# Tuning a nanobody against anaphase-promoting complex subunit 10

Target, anaphase-promoting complex subunit 10 from Ecdysozoa: MSNLHRSTINVINTSRSSSSSSSLMKNNKNHQSTSTTMMHVDQLNSSDEDSTNNNNNGNNDLKRQKSVVREIGSQAVWSLSSCKPGFGVEQLRDNCKDTYWQSDGVQPHLVNIQFRRKTTVCEIKIFADYKLDESYTPNKISVRAGNHFHDLHEVALVELIEPCGWETIPLRDADDHPIRAFLIQIAVLGNHQNGRDTHIRQIKINSPVEDTVLSVKKLPQDFRTIRFWEHTCLR

Starting nanobody: QLQLVESGGGLVQAGGSLRLSCTASGSYEYIGWFRQGPGKEREFVAYIFASGGNTYYADSVKGRFTISRDNAKNTLYLQMNSLKSEDTAVYYCAAFGTIGGRLKDVWGKGTRVTVSS

The two are predicted to dock like this:
Amino acid sequence: MSNLHRSTINVINTSRSSSSSSSLMKNNKNHQSTSTTMMHVDQLNSSDEDSTNNNNNGNNDLKRQKSVVREIGSQAVWSLSSCKPGFGVEQLRDNCKDTYWQSDGVQPHLVNIQFRRKTTVCEIKIFADYKLDESYTPNKISVRAGNHFHDLHEVALVELIEPCGWETIPLRDADDHPIRAFLIQIAVLGNHQNGRDTHIRQIKINSPVEDTVLSVKKLPQDFRTIRFWEHTCLR
Amino acid sequence: QLQLVESGGGLVQAGGSLRLSCTASGSYEYIGWFRQGPGKEREFVAYIFASGGNTYYADSVKGRFTISRDNAKNTLYLQMNSLKSEDTAVYYCAAFGTIGGRLKDVWGKGTRVTVSS
């Protein structure tokens, strides 16, 4: 954990009682001199430009590297608690770091991500930049997951400390497996400088990818939406 | 502790209108209406976010029902127009989010709506 410096995020809580804490930083900000080749990741996940890995080798931390992830946010229906017109979901998902979602209301600010089927998710990535957004920059984020709005539970609670680019929030259940959920909710609980409204410039939702053959067999047949929640919400 | 109190239920003829109210005693992240018809499971009707006021509706009520809030009174409304017999249900107000320092949901006791054909 100390090896790969991610000073811009503190994990305050996870759904496990495992140690909090890794600042797994996007190390492409300025380490000294260098970049090293990405070891992995060229399989299905093309928009994964979130890090250069300056592992220096020989560190155990690279053993946590997931083999391949796939961005699956396009499989979900996205909704926001509020937004300024023209600064909404499209800006979160357009692969453009110059655009942003801007909330227009009171905290917490919510992003809801509803899949049509129960979906395995191993992490989310959030692009935030304190130098650009100052008091609009989030500093505390709760990630919740469940099957319905009424059974959401917190799976991660993190603090962002002057973020400068991509921040990765792992999503794990009590058994240290990627979570499975129909609904993921990202809640911005607060901003730097006590700002009220928030900016987030991109959000990615990543699923682990198994072998190609296994991935095909893994696709569920059922699709669920807000309607599924109507059907089962009173449990 | 957050409490939700519904009112406004009653008997109404098909094609008529009714407005439900739900007064909350505290804060929430989002709040909505759910209903349970005779012999059916409880189902989502509509919700609204406390921040910014975005709204969402079940397909079965889109265009007929309108959810809104009065922030000064901390009161949620459901305006129900063009009512049909299948809208007959107990309607529940429910609030969601971090309440009292914990992530949870709170439900009202419900108000009955009967649509006569």
């Amino acid at each position: 954990m100390s090896n790969l410096h991610r000073s811009t995020i503190n994990v305050i809580n996870t759904s496990r009682s495992s140690s909090s804490s890794s600042s797994l930083m996007k190390n492409n900000k300025n380490h000294q001199s260098t970049s090293t080749t990405m070891m992995h990741v060229d399989q299905l996940n093309s928009s994964d430009e979130d890090s250069t890995n300056n592992n220096n080798n020989g560190n155990n931390d690279l053993k946590r590297q997931k083999s391949v992830v796939r961005e699956i946010g396009s499989q979900a229906v996205w909704s926001l608690s509020s937004c300024k017109p023209g600064f909404g979901v499209e800006q979160l998902r357009d692969n453009c770091k110059d655009t942003y979602w801007q909330s227009d209301g009171v905290q917490p600010h919510l992003v809801n991500i509803q899949f049509r089927r129960k979906t395995t998710v191993c992490e989310i990535k959030i692009f935030a930049d304190y130098k650009l957004d100052e008091s609009y920059t989030p500093n505390k984020i709760s990630v919740r997951a469940g099957n319905h709005f009424h059974d959401l539970h917190e799976v991660a609670l993190v603090e962002l400390i002057e973020p400068c680019g991509w921040e990765t929030i792992p999503l794990r259940d009590a058994d240290d497996h990627p979570i499975r959920a129909f609904l993921i909710q990202i809640a911005v609980l607060g901003n730097h400088q006590n700002g009220r409204d928030t900016h987030i410039r991109q959000i990615k939702i990543n699923s682990p990818v198994e072998d190609t053959v296994l991935s095909v067999k893994k696709l569920p047949q059922d699709f669920r939406t807000i309607r599924f929640w109507e059907h089962t919400c009173l449990r | 502790q957050l409490q939700l109190v519904e009112s406004g239920g009653g008997l109404v003829q098909a094609g008529g209108s009714l407005r439900l109210s739900c007064t909350a005693s505290g804060s929430y992240e989002y709040i909505g209406w759910f209903r349970q018809g005779p012999g059916k499971e409880r189902e989502f009707v509509a919700y609204i976010f406390a921040s910014g006021g975005n709204t969402y509706y079940a397909d079965s009520v889109k265009g007929r029902f309108t959810i809104s809030r009065d922030n000064a009174k901390n009161t949620l409304y459901l305006q129900m127009n063009s009512l049909k017999s299948e809208d007959t249900a107990v309607y529940y107000c429910a609030a969601f989010g971090t309440i009292g320092g914990r992530l949870k949901d709170v439900w009202g006791k419900g108000t009955r709506v009967t649509v006569s054909s």

Numbering is sequential along each chain, not an antibody scheme, and residues are the nanobody's unless marked as the target's. Initially, CDR1 meets target P108, L110, R144 and F149, CDR2 lies along target S79 to S81 and reaches V106, and CDR3 covers target R144, F149, H150 and H153. All structures here are predictions, and effects on binding are computed from them rather than measured.

## The loops around target L110

The first mutant is S51Y/L103E. S51 touches target V106 and hydrogen-bonds to its backbone, while L103 rests on target R144 and H153. The pair is expected to reduce affinity, so the starting design remains the incumbent, the best so far. The mutant cannot be placed reliably. Either the added bulk or the new charge could be responsible.

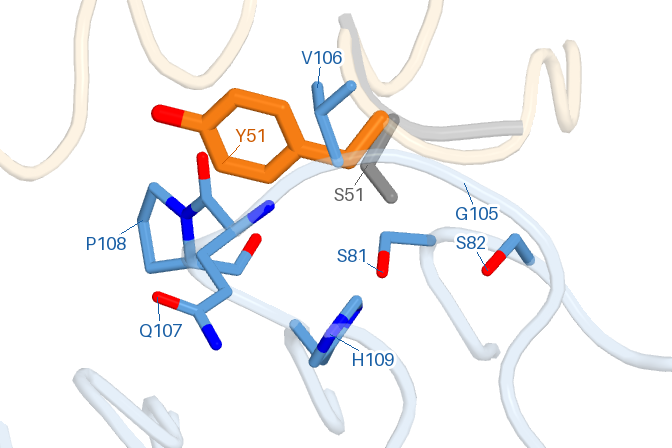
S51Y overlaid on the earlier pose, with the old side chain gray, the new one orange, and target residues including G105, V106 and P108 blue. In every panel, a dashed line is a polar contact in that particular model; the description keeps to bonds found in a majority of the models.

Y30M replaces a ring that contacts target L110 and F149 and hydrogen-bonds to the latter's backbone. It is expected to enhance affinity and becomes the incumbent. Methionine keeps both hydrophobic partners without the hydrogen bond, and the nanobody shifts. A flexible side chain may let it settle more comfortably.

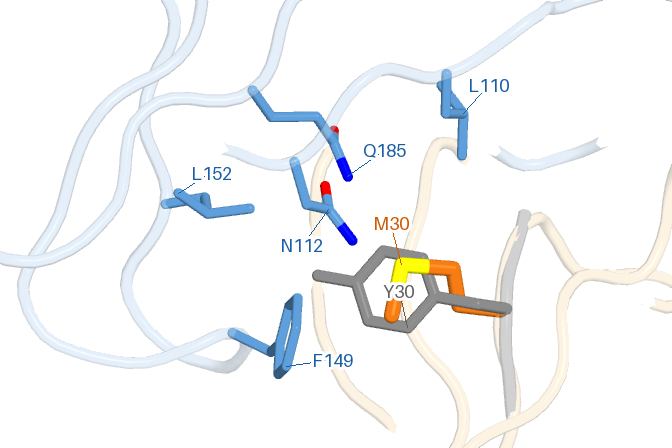
Y30M beside target L110, N112 and F149.

## CDR2 and the target backbone near S81

N54S shortens a residue that hydrogen-bonds to the backbone of target L80 and S81 and touches target S81 and S82. The expected effect is reduced affinity. Serine keeps only the bond to target L80, suggesting that asparagine fits this stretch more fully.

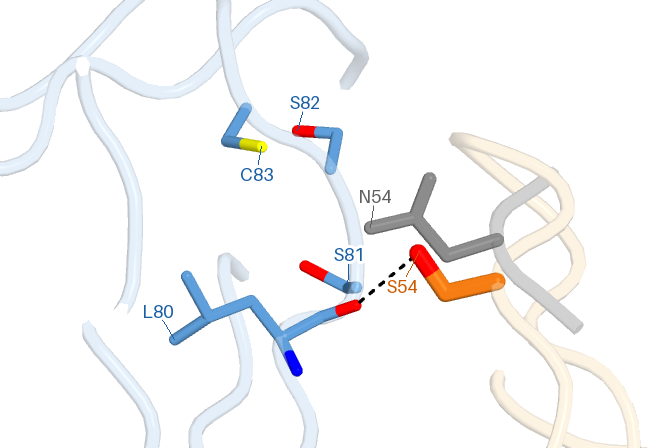
N54S next to target L80, S81 and S82.

Y47L/N54T changes that asparagine along with Y47, which leans on target F149 and hydrogen-bonds to target S79, N112 and Q114. Together they are expected to reduce affinity sharply. No dependable binding mode emerges. Leucine cannot make tyrosine's side-chain hydrogen bonds, but its effect is inseparable from threonine's.

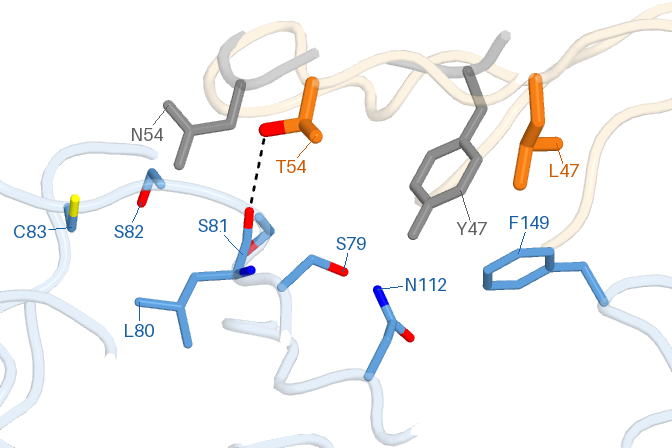
Y47L/N54T with target S79, S81, N112 and F149.

G52Y adds a ring where glycine makes a backbone hydrogen bond with target S81. This is expected to reduce affinity. The mutant's placement is uncertain; perhaps the turn needs glycine's small size or flexibility.

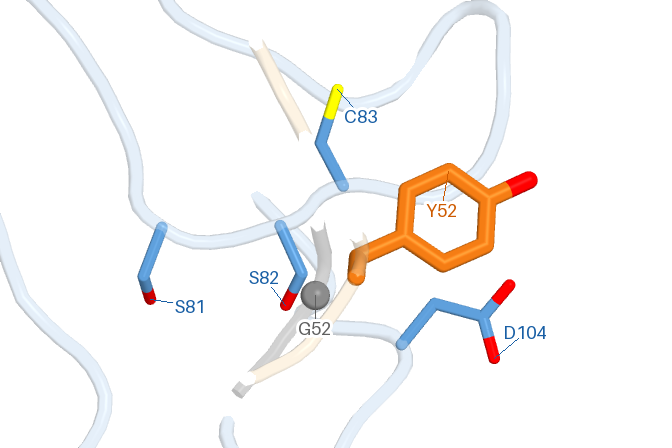
G52Y near target S81, S82 and D104.

## The face around target F149 and R144

In M30I/D105T, the outgoing methionine touches target L110 and F149, and the aspartate touches target H150. This mutant is expected to enhance affinity greatly, and both edits carry forward. I30 keeps the same partners, while T105 adds a hydrogen bond to the backbone of target H150. Framework residues F34 and F44 now reach target H150 and H148, respectively, and F96 trades target H150 for L152, though Y56 and L103 each give up a contact. A closer fit around this target loop is plausible, but neither edit can be credited alone.

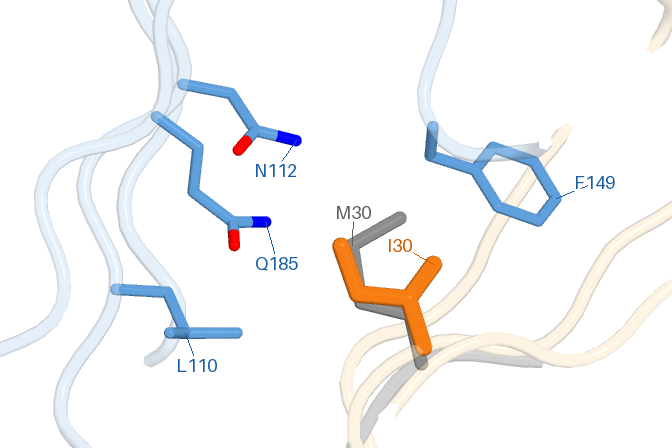
M30I facing target L110, N112 and F149.

E29N/F49I alters E29, which touches target P108 and forms a salt bridge with target R144, and F49, which covers target L80, S81, L110 and N112. A large reduction in affinity is expected. No convincing complex is predicted, possibly because both a charge pair and a broad aromatic surface are gone.

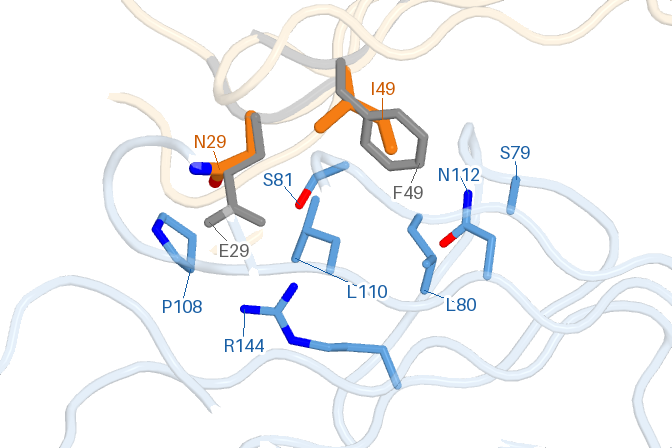
E29N/F49I overlaid on the earlier pose, with target L80, P108, L110 and R144.

Y47K replaces the tyrosine that now hydrogen-bonds to target S79 and N112 and lies against target H148 and F149. It is expected to reduce affinity substantially. Lysine finds no stable partner, the nanobody moves, and F34, F44 and F49 lose contacts. Tyrosine probably helps position the whole face by spanning polar and aromatic neighbors.

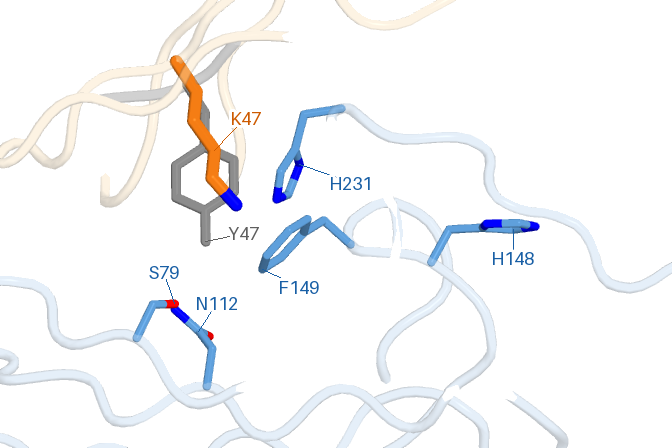
Y47K among target S79, N112, H148 and F149.

L103E now appears alone, at a leucine touching target R144 and E154. The edit is expected to reduce affinity markedly and leaves the binding mode unresolved. Although glutamate might pair with the arginine, lost nonpolar contact or repulsion from target E154 may matter more.

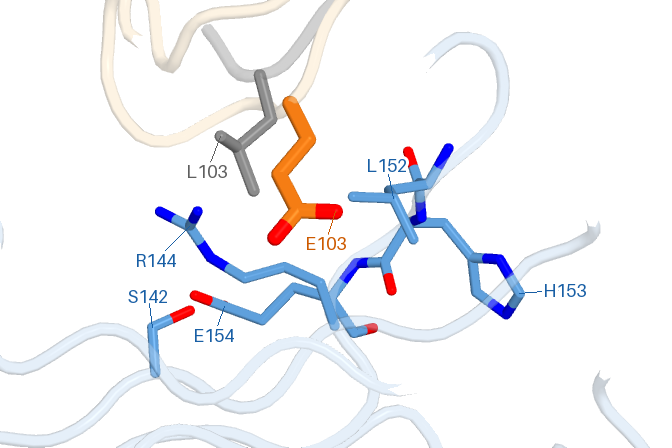
L103E overlaid on the earlier pose, near target R144, H153 and E154.

G52A/F96D changes a glycine that grazes target S81 and S82 and a ring lying on target F149 and L152. It is expected to reduce affinity considerably. A52 makes a backbone hydrogen bond with target S81 and touches S82, while D96 keeps only target F149. Other contacts come and go. Placing a charge against hydrophobic residues is a likely cost, though alanine may contribute.

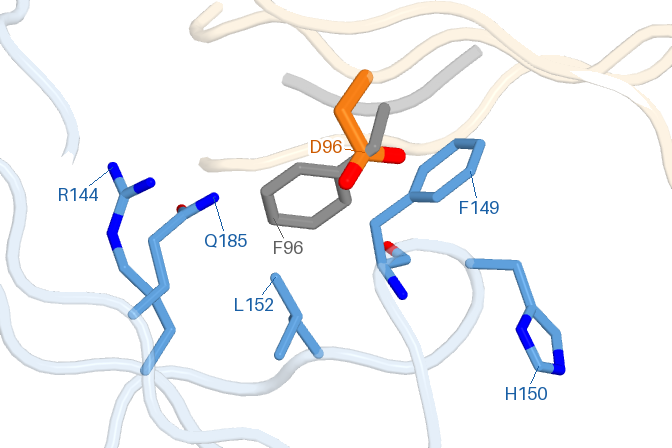
F96D beside target F149, H150 and L152.

T105N swaps the threonine that touches target H150 and bonds to its backbone. Expected affinity is greatly reduced. Asparagine preserves both interactions, and only F44's contact with target H148 disappears, so the contacts do not explain a drop this large.

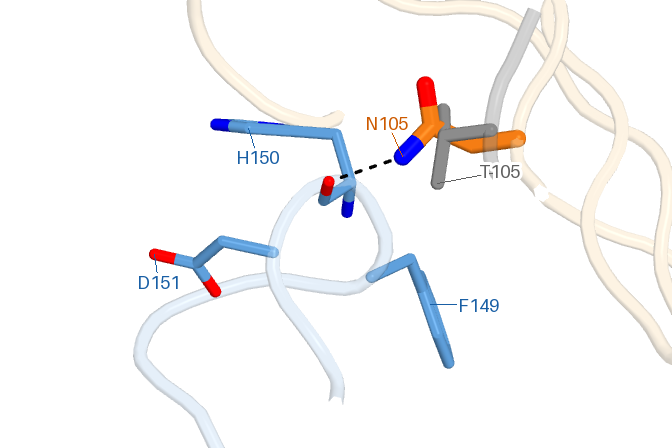
T105N with target F149, H150 and D151.

## CDR2 and its neighbors

F49N/N54T edits the ring spanning target L80, S81, L110 and N112, plus the asparagine that bonds to target L80 and touches S81. The combination is expected to reduce affinity severely, with no trustworthy pose. Both mutants lacking F49 fare badly, which suggests that the ring matters, but each carries another edit.

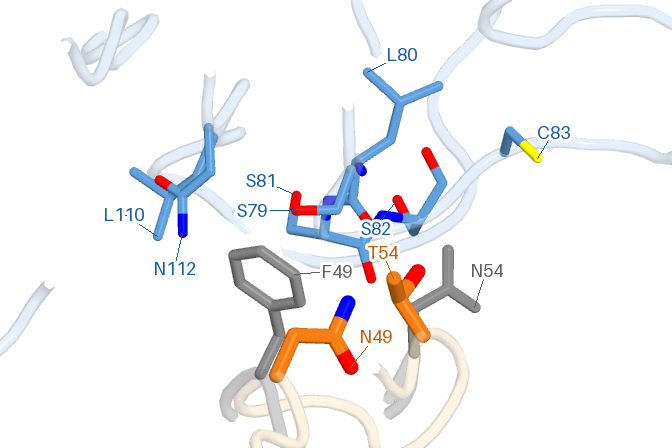
F49N/N54T overlaid on the earlier pose, with target L80, S81, L110 and N112.

Y47F/G52E removes the hydroxyl that bonds to target S79 and N112 and puts a charge where glycine skims target S81 and S82. This is expected to reduce affinity strongly. The complex is too uncertain to read contacts from. Lost hydrogen bonds, a crowded turn or both could be the cause.

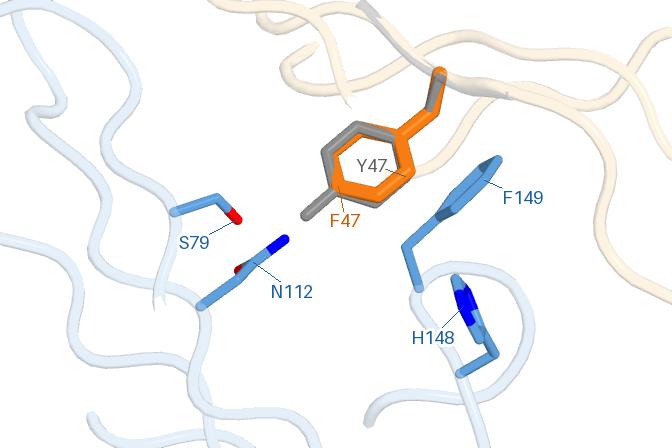
Y47F overlaid on the earlier pose, near target S79, N112 and F149.

S51T/F96H changes the serine bonded to the backbone of target V106 and the phenylalanine on target F149 and L152. The pair is expected to enhance affinity, making this the incumbent. T51 touches target G105 instead, and H96 keeps both of phenylalanine's partners. Elsewhere, F44 gains target F149, Y56 gains target Q114, and D59 forms a salt bridge with target R116. Histidine seems to preserve ring packing that aspartate cannot, and the benefit may come from the wider interface, though neither edit is isolated.

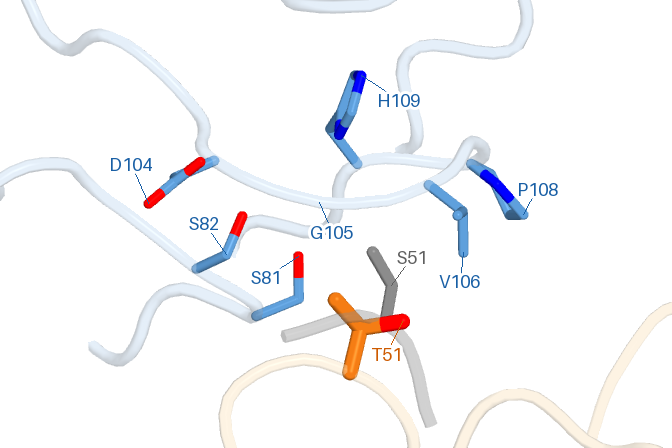
S51T beside target D104, G105 and V106.

T51Y/N54L replaces the threonine on target G105 and the asparagine bonded to the backbone of target L80. It is expected to reduce affinity by a wide margin. Y51 touches target V106 and L54 touches target L80, but the hydrogen bond and D59's salt bridge vanish. Larger, more hydrophobic side chains apparently do not make up for those polar interactions.

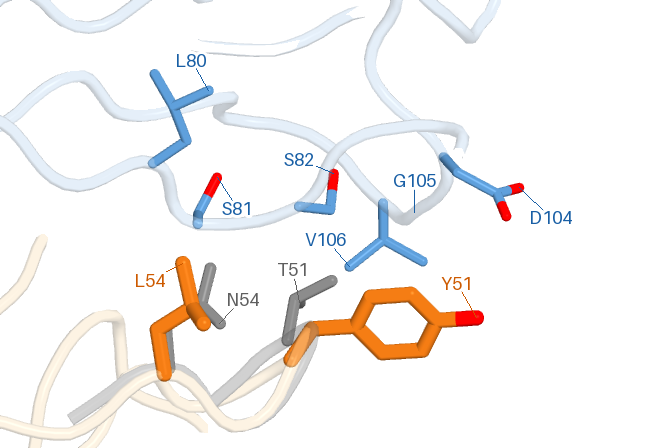
T51Y/N54L with target L80, S81, G105 and V106.

## The whole interface

The best design is Y30I/S51T/F96H/D105T, expected to enhance affinity greatly over the start: QLQLVESGGGLVQAGGSLRLSCTASGSYEIIGWFRQGPGKEREFVAYIFATGGNTYYADSVKGRFTISRDNAKNTLYLQMNSLKSEDTAVYYCAAHGTIGGRLKTVWGKGTRVTVSS

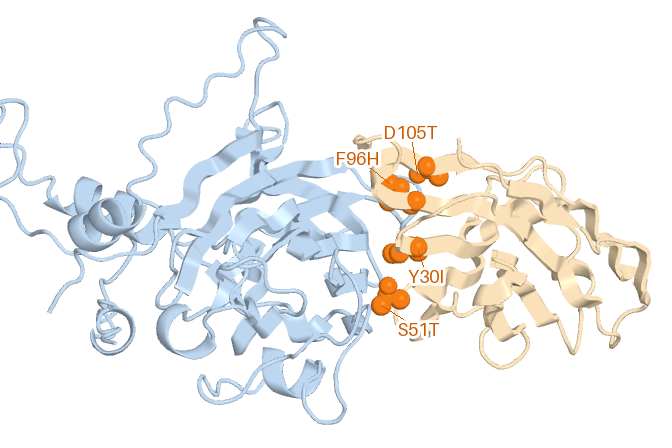
The final complex, with the target pale blue, the nanobody pale orange, and side chains that differ from the start as orange spheres.

The predictions favor surrounding target H148, F149 and H150 with nonpolar and aromatic side chains: I30, F34, F44, Y47, W107 and a ring at 96. Single edits support tyrosine over lysine at 47, asparagine over serine at 54, glycine over tyrosine at 52, leucine over glutamate at 103, and threonine over asparagine at 105. Position 30 appears to prefer a nonaromatic hydrophobic residue. Support for F49 on target L110, and for the salt bridges from E29 and D59 to target R144 and R116, is less direct.

The predictions also favor avoiding charge at 47, 103 and probably 96, keeping bulky rings away from 52 and probably 51, and preserving the hydrogen bonds from N54 and T105 to the target's backbone.